Redesigning a minibinder against a flavin reductase like protein

The target, a flavin reductase like domain-containing protein from Eubacteriales: MKEINAEELKGNLIEMINKKWALVTAGDHEKANTMTVSWGSFGEFWSKPVITIYIRPQRYTKQFIDEQKEFSVCMLPEEYRKALTYCGRTSGKDVADKFAGAGLTLDFCGDVPVIKEAGITLICRKMCEGDIDPATFADPEEGAKVYPDKDYHRYYIAEIEKVLVPDEY

The starting binder, 78 residues long: SVFDGEYDGNPEMYLEILIAYPEGKAELIARLKDLLANGTPEDIAATGKTREELEAALAQAIINKAAALKEIKIQLAQ

Here is the predicted structure of the unmutated complex.
Amino acid sequence: MKEINAEELKGNLIEMINKKWALVTAGDHEKANTMTVSWGSFGEFWSKPVITIYIRPQRYTKQFIDEQKEFSVCMLPEEYRKALTYCGRTSGKDVADKFAGAGLTLDFCGDVPVIKEAGITLICRKMCEGDIDPATFADPEEGAKVYPDKDYHRYYIAEIEKVLVPDEY
Amino acid sequence: SVFDGEYDGNPEMYLEILIAYPEGKAELIARLKDLLANGTPEDIAATGKTREELEAALAQAIINKAAALKEIKIQLAQ
């Protein structure tokens, strides 16, 4: 693994998040948890490269994200697709070791939990967060279809502090 | 929804997870039957698939559920 600048990321970032998915991992050395995401955005905000993630209120990983200043976003090689479906299907509150259950290895970059098997790892620092407000939906009917249970996401805008990629990237 | 899980709520991801697991296959079958029986043309269009494609998906989902249950029984016997 080698470190690159975020501007050196290759490929279509929309296709990468939406079709290849990612694991959002948060916590500390005592306990960490992970979840699968396919919605997100990449950009520039406050003169920093950023990722925005969206977390529903009932996700077990959310308490770990809320308690920490940093989290990781990991994109895995295609051979790990079943690990991604497992992590998306299974709540970490229901299993003793979600990483082992997924066939994944918990590792750390400094104090930030990461997935050892990841091809791309983003180390992210929270900058700004807020709850999606249904009163602001431009199309209330479209919004109602996304949230039939009114479980509006919380968004987290985070600086991409470090990008780790394979040595031959 | 059949499970809470830890995904972001993307319907395409939900569908892929349902296909991957036996209880998810049952929910997929039930959802496809309801859509084909009771869905409006707008409901069908929202899937991005034709009625014929959804009928084929239902037939395949029934086959996949039977195969998945058989494989799980083999693994549990080991």

The site included a target strand and loop running from Asn33 to Trp39, a stretch carrying Arg56 and Arg59, and a helix bearing Thr85 and Arg89. The binder met it with its N-terminal loop and first helix. All structures and binding outcomes here were computed, not measured.

The first candidate combined Glu6Asp, Glu12Lys and Ala20Tyr, and was predicted to hold the target far more weakly than the start. It had no reliable pose. Binder Glu6 had hydrogen-bonded to target Asn33 and Thr61 and paired with Lys98, while binder Glu12 had paired with target Lys19. Shortening one acid, reversing the other's charge or adding bulk near target Thr85 could each have been responsible.

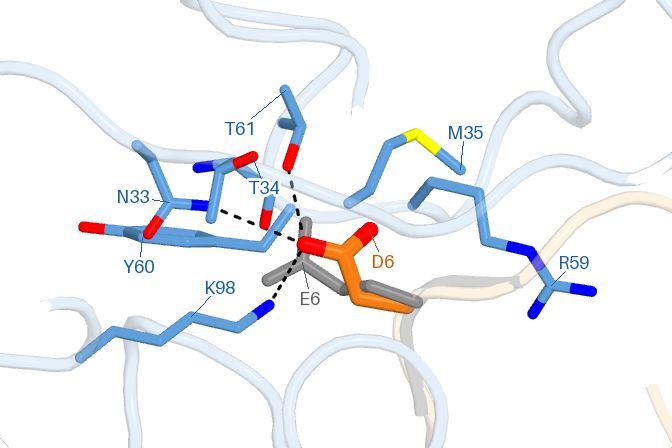
Glu6Asp near target Asn33, Thr61 and Lys98, with the old side chain gray, the new one orange and target residues blue. In every panel, a dashed line is a polar contact in that particular model; some don't hold up in repeat predictions, and the text doesn't count them.

Next came Phe3Lys, and predicted binding went down. The loop's Phe3 had rested against target Arg89, and the variant could not be placed with confidence. A lysine there would plausibly repel the arginine.

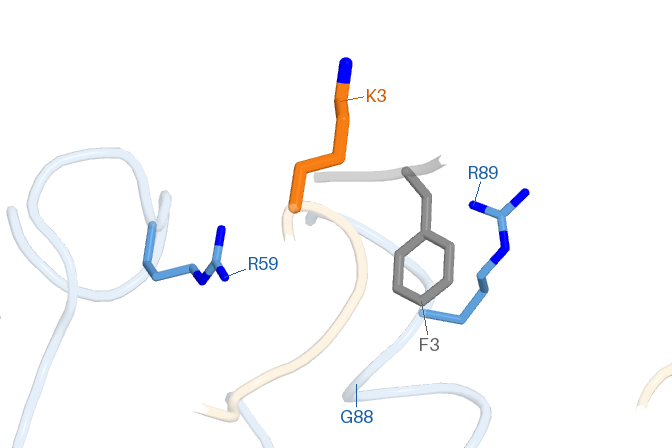
Phe3Lys, laid onto the earlier pose, near target Arg59, Gly88 and Arg89.

As a result of Tyr21Phe, predicted affinity rose, making this the running best. Either ring lay against target Arg89, and binder Ala20 now packed against target Thr85. The hydroxyl had formed no hydrogen bond with the target, so it may have been dispensable.

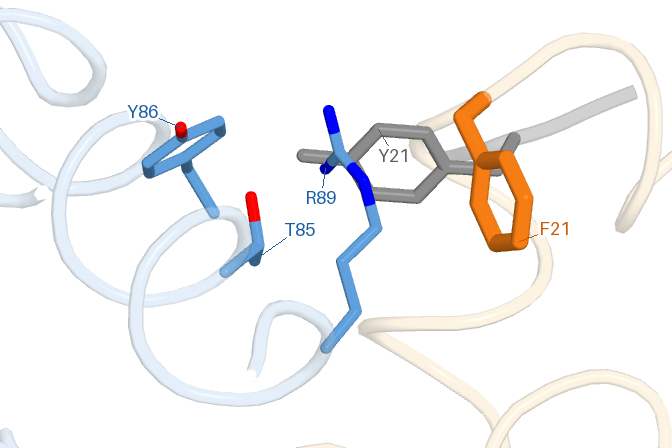
Tyr21Phe beside target Thr85, Tyr86 and Arg89.

With Gly5Phe, Asn10Ser and Ala20Ser adopted together, the target was expected to be held more tightly, and all three were carried forward. Gly5 had only grazed the target, whereas Phe5 bonded through its backbone to target Arg59 and lay against Arg89, which binder Phe3 left. Ser10 gave up contact with target Trp39 and held Ser38 through its backbone. Ser20 added a hydrogen bond to target Arg89. No single change could be given the credit.

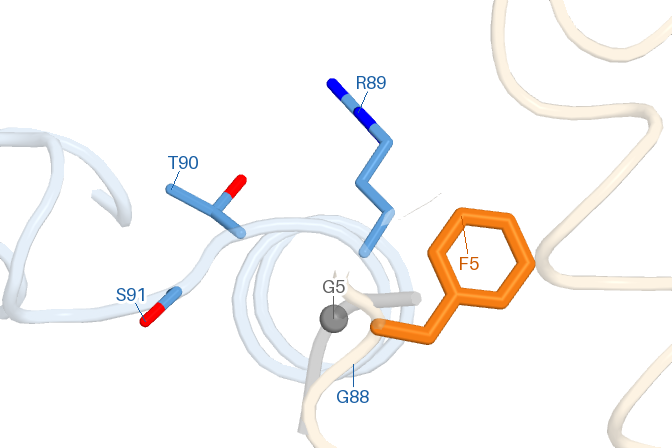
Gly5Phe near target Gly88, Arg89, Thr90 and Ser91.

Ser1Gly, at the binder's tip, sent predicted binding far below the running best. Ser1 had made no lasting contact, and Gly1 merely brushed target Asp94. The contacts did not explain the drop.

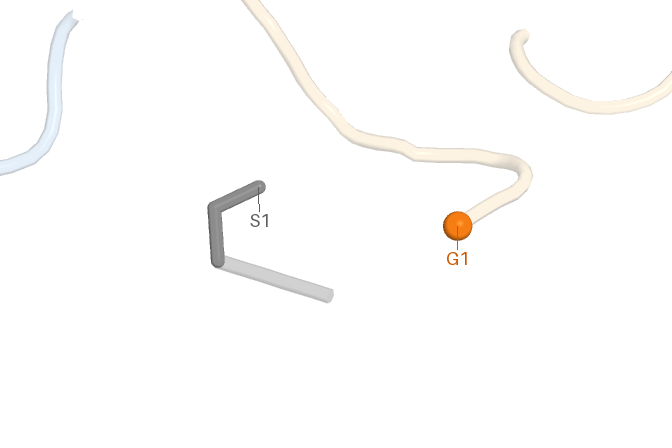
Ser1Gly, with the old binder laid onto the new pose and no target residue near enough to draw.

As a result of Asp8Val and Ser20Ala, much predicted affinity was lost, along with any dependable pose. In the running best, the loop's Asp8 sat against target Met35 and Ile55, formed salt bridges with Arg56 and Arg59, and hydrogen-bonded to His153. Valine could offer no charge to these partners, and Ala20 no hydroxyl to target Arg89. Their separate effects remained unknown.

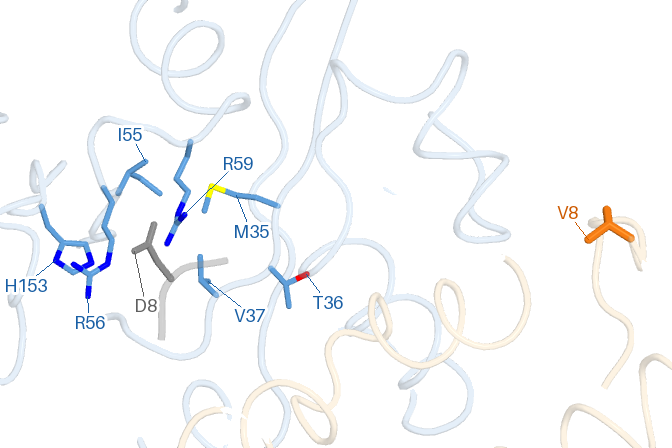
Asp8Val, laid onto the earlier pose, among target Met35, Arg56, Arg59 and His153.

With Asp8Glu alone, the target was predicted to be held about equally tightly, and the running best stood. Glutamate kept both salt bridges and the bond to target His153, and added packing against Arg59. The pocket apparently accepted an acid of either length.

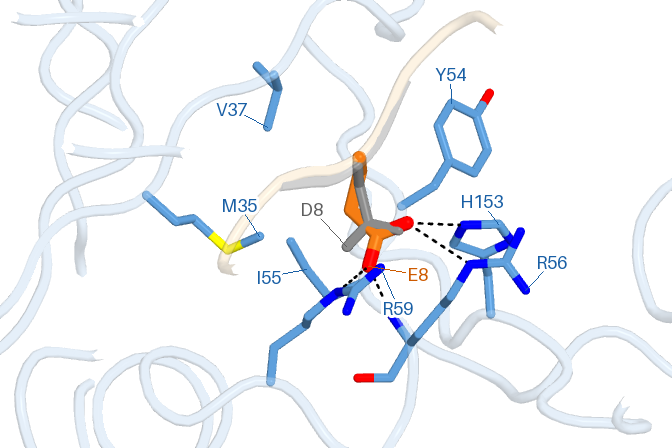
Asp8Glu among target Tyr54, Arg56, Arg59 and His153.

Asp8His on the binder brought computed binding sharply down. No trustworthy pose emerged. A bulkier ring without negative charge was probably a poor partner for the two target arginines.

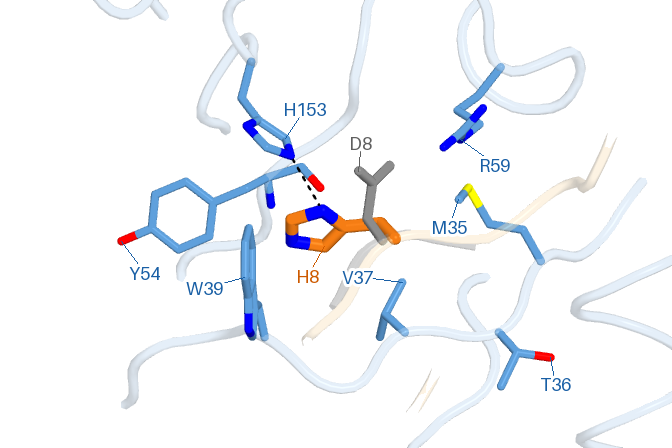
Asp8His near target Met35, Tyr54, Arg59 and His153.

As a result of Asp8Glu paired with Pro22Ala, predicted affinity rose greatly, giving a new running best. Glu8 kept the acid's bonds and also reached target Tyr54, while binder Ser20 gained a hydrogen bond to target Thr85. Because Asp8Glu alone had been neutral, the gain pointed to Pro22Ala, by itself or through the pairing. Neither Pro22 nor Ala22 made steady contact with the target. Proline lacks the backbone NH used in helical hydrogen bonds, so alanine may have steadied the first helix.

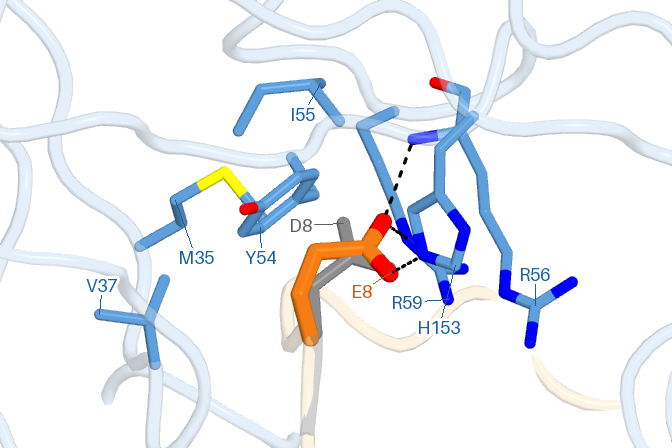
Asp8Glu among target Met35, Tyr54, Ile55, Arg56 and Arg59.

With Glu8Gln, the target was expected to be held far more weakly. Glutamine still hydrogen-bonded to target His153 but lost both salt bridges, and binder Glu6 lost its backbone pairing with target Thr36. Since the amide is nearly the same size as the acid, charge was the likely difference.

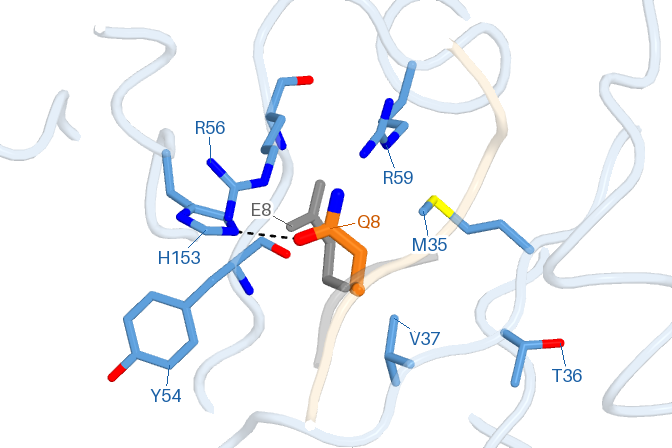
Glu8Gln near target Met35, Arg56, Arg59 and His153.

Glu6Arg took predicted binding far below the running best. Glu6 had nestled against target Met35, Tyr60 and Ser91, bonding to Thr61 and to the backbone of Tyr60 and Thr61. Arg6 found no stable contact, and the binder shifted. A long, positive side chain probably could not replace an acid that accepted hydrogen bonds there.

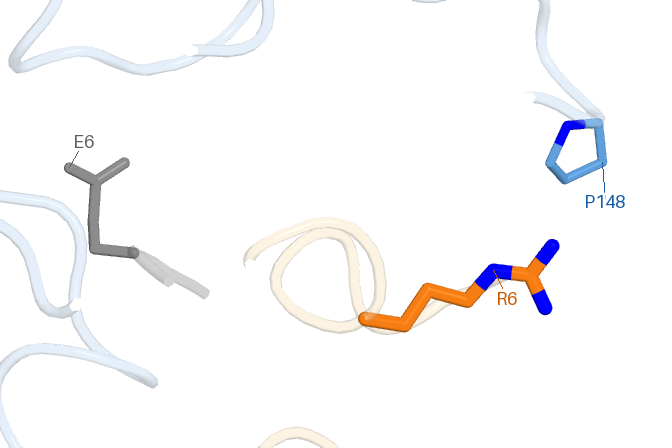
Glu6Arg near target Pro148, with the old binder laid onto the new pose.

As a result of Glu8Ile, modelled affinity fell steeply. The pose became uncertain. Like valine, isoleucine is branched and nonpolar, and presumably left the target's arginines without a partner.

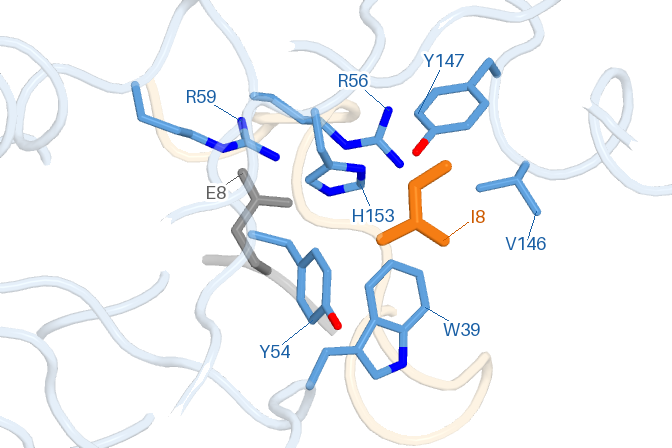
Glu8Ile, laid onto the earlier pose, near target Tyr54, Arg56, Arg59 and His153.

With Glu8Leu, the predicted hold on the target was also much weaker. Leucine kept the backbone bonds to target Thr36 and Ser38 and packed against Val37, Trp39, Tyr54 and His153. That packing apparently could not make up for the missing salt bridges.

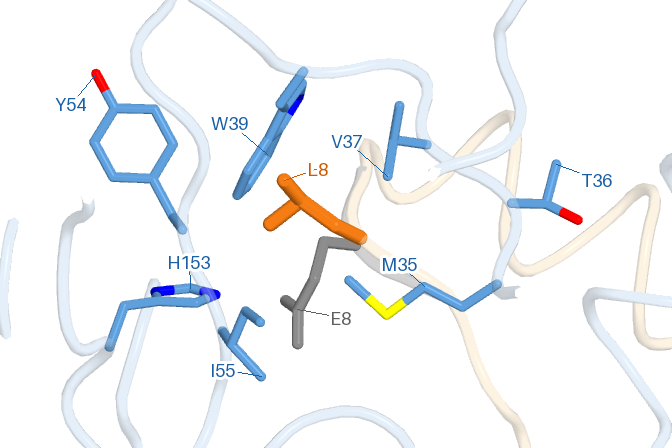
Glu8Leu among target Val37, Trp39, Tyr54 and His153.

Ser10Met, near the end of the binder's loop, pulled computed binding sharply down. Methionine leaned on target Trp39, but the backbone hydrogen bond to Ser38 disappeared. The larger side chain may have nudged the loop out of position.

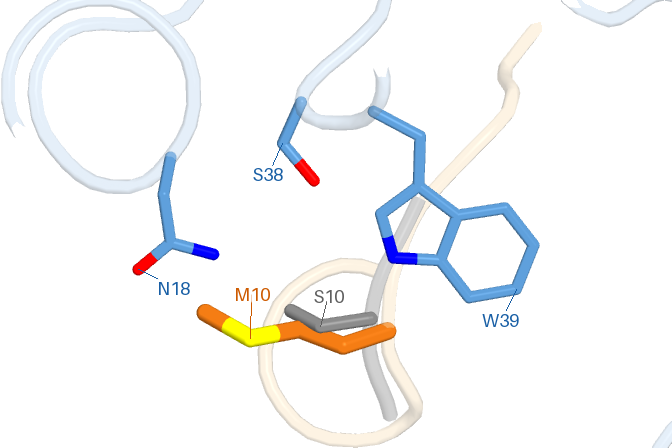
Ser10Met beside target Asn18, Ser38 and Trp39.

As a result of Phe5Pro and Glu8Ser, predicted affinity declined. Pro5 touched target Arg59 but lost the backbone bond to it and the packing on Arg89, where binder Phe3 returned. Ser8 had no salt bridges, yet hydrogen-bonded to target His153 and the backbone of Tyr54. A small polar residue may have been easier to accommodate than the other replacements for the acid, though the paired change left this uncertain.

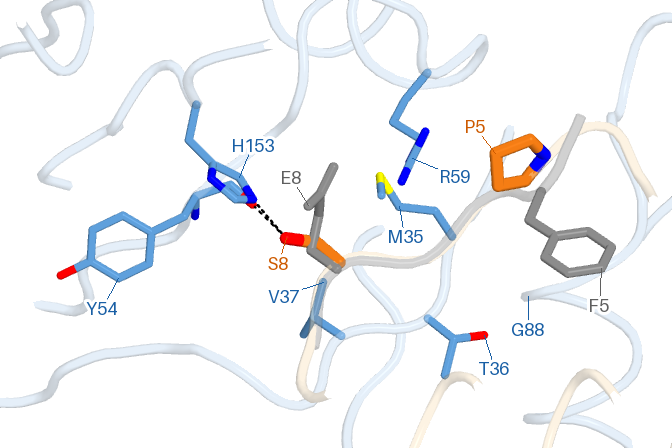
Glu8Ser and Phe5Pro near target Tyr54, Arg59, Gly88 and His153.

With Asp4Glu, Met13Val and Ser20Asn, the target was predicted to be held far more weakly. Glu4 kept the salt bridge to target Lys93, and Asn20 kept the hydrogen bonds to Thr85 and Arg89. In the first helix, Val13 still touched target Trp21 and Ser38 but no longer reached Thr36 and Val37 as methionine had. That lost packing was a plausible cause, but it was not tested alone.

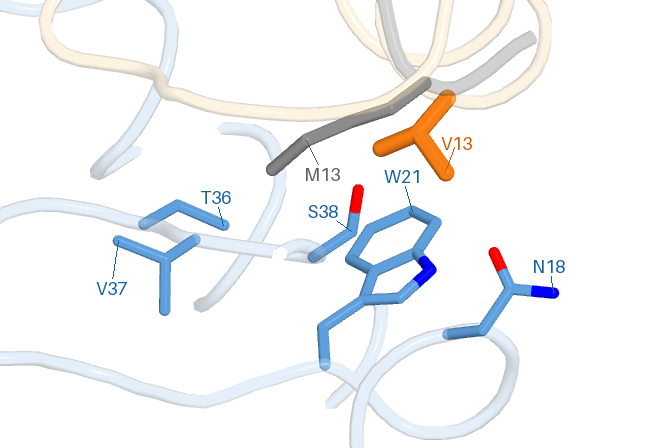
Met13Val near target Trp21, Thr36, Val37 and Ser38.

The best design overall carried Gly5Phe, Asp8Glu, Asn10Ser, Ala20Ser, Tyr21Phe and Pro22Ala. It had a confidently modelled interface and was predicted to bind far better than the start.

Its sequence: SVFDFEYEGSPEMYLEILISFAEGKAELIARLKDLLANGTPEDIAATGKTREELEAALAQAIINKAAALKEIKIQLAQ

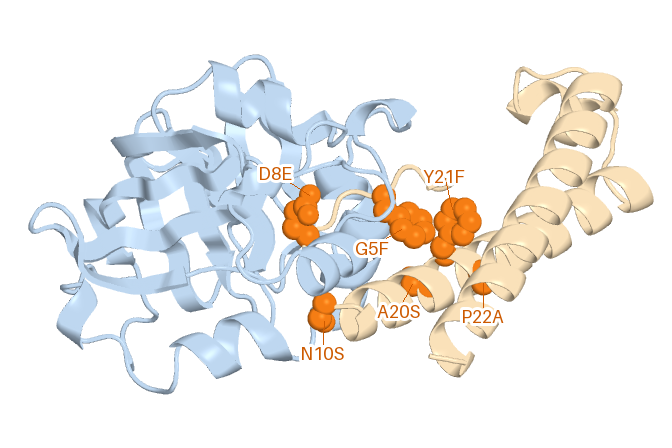
The final complex, with the target pale blue, the binder pale orange and the changed side chains as orange spheres.

Against this target, the predictions favored a loop anchored by two acids: glutamate at binder position 6, bonded around target Tyr60 and Thr61, and glutamate or aspartate at position 8, facing Arg56, Arg59 and His153. They preferred serine to methionine at position 10, and phenylalanine to tyrosine at position 21, against target Arg89. They also favored alanine over proline at position 22, at least alongside Glu8. Binder Phe5 on target Arg89, Met13 across Trp21 and Thr36 to Ser38, and Ser20 bonded to Thr85 and Arg89 completed the favored pattern, although none was tested alone. The predictions argued against positive charge at binder positions 3 and 6, uncharged residues at position 8 and, for no evident reason, glycine at position 1.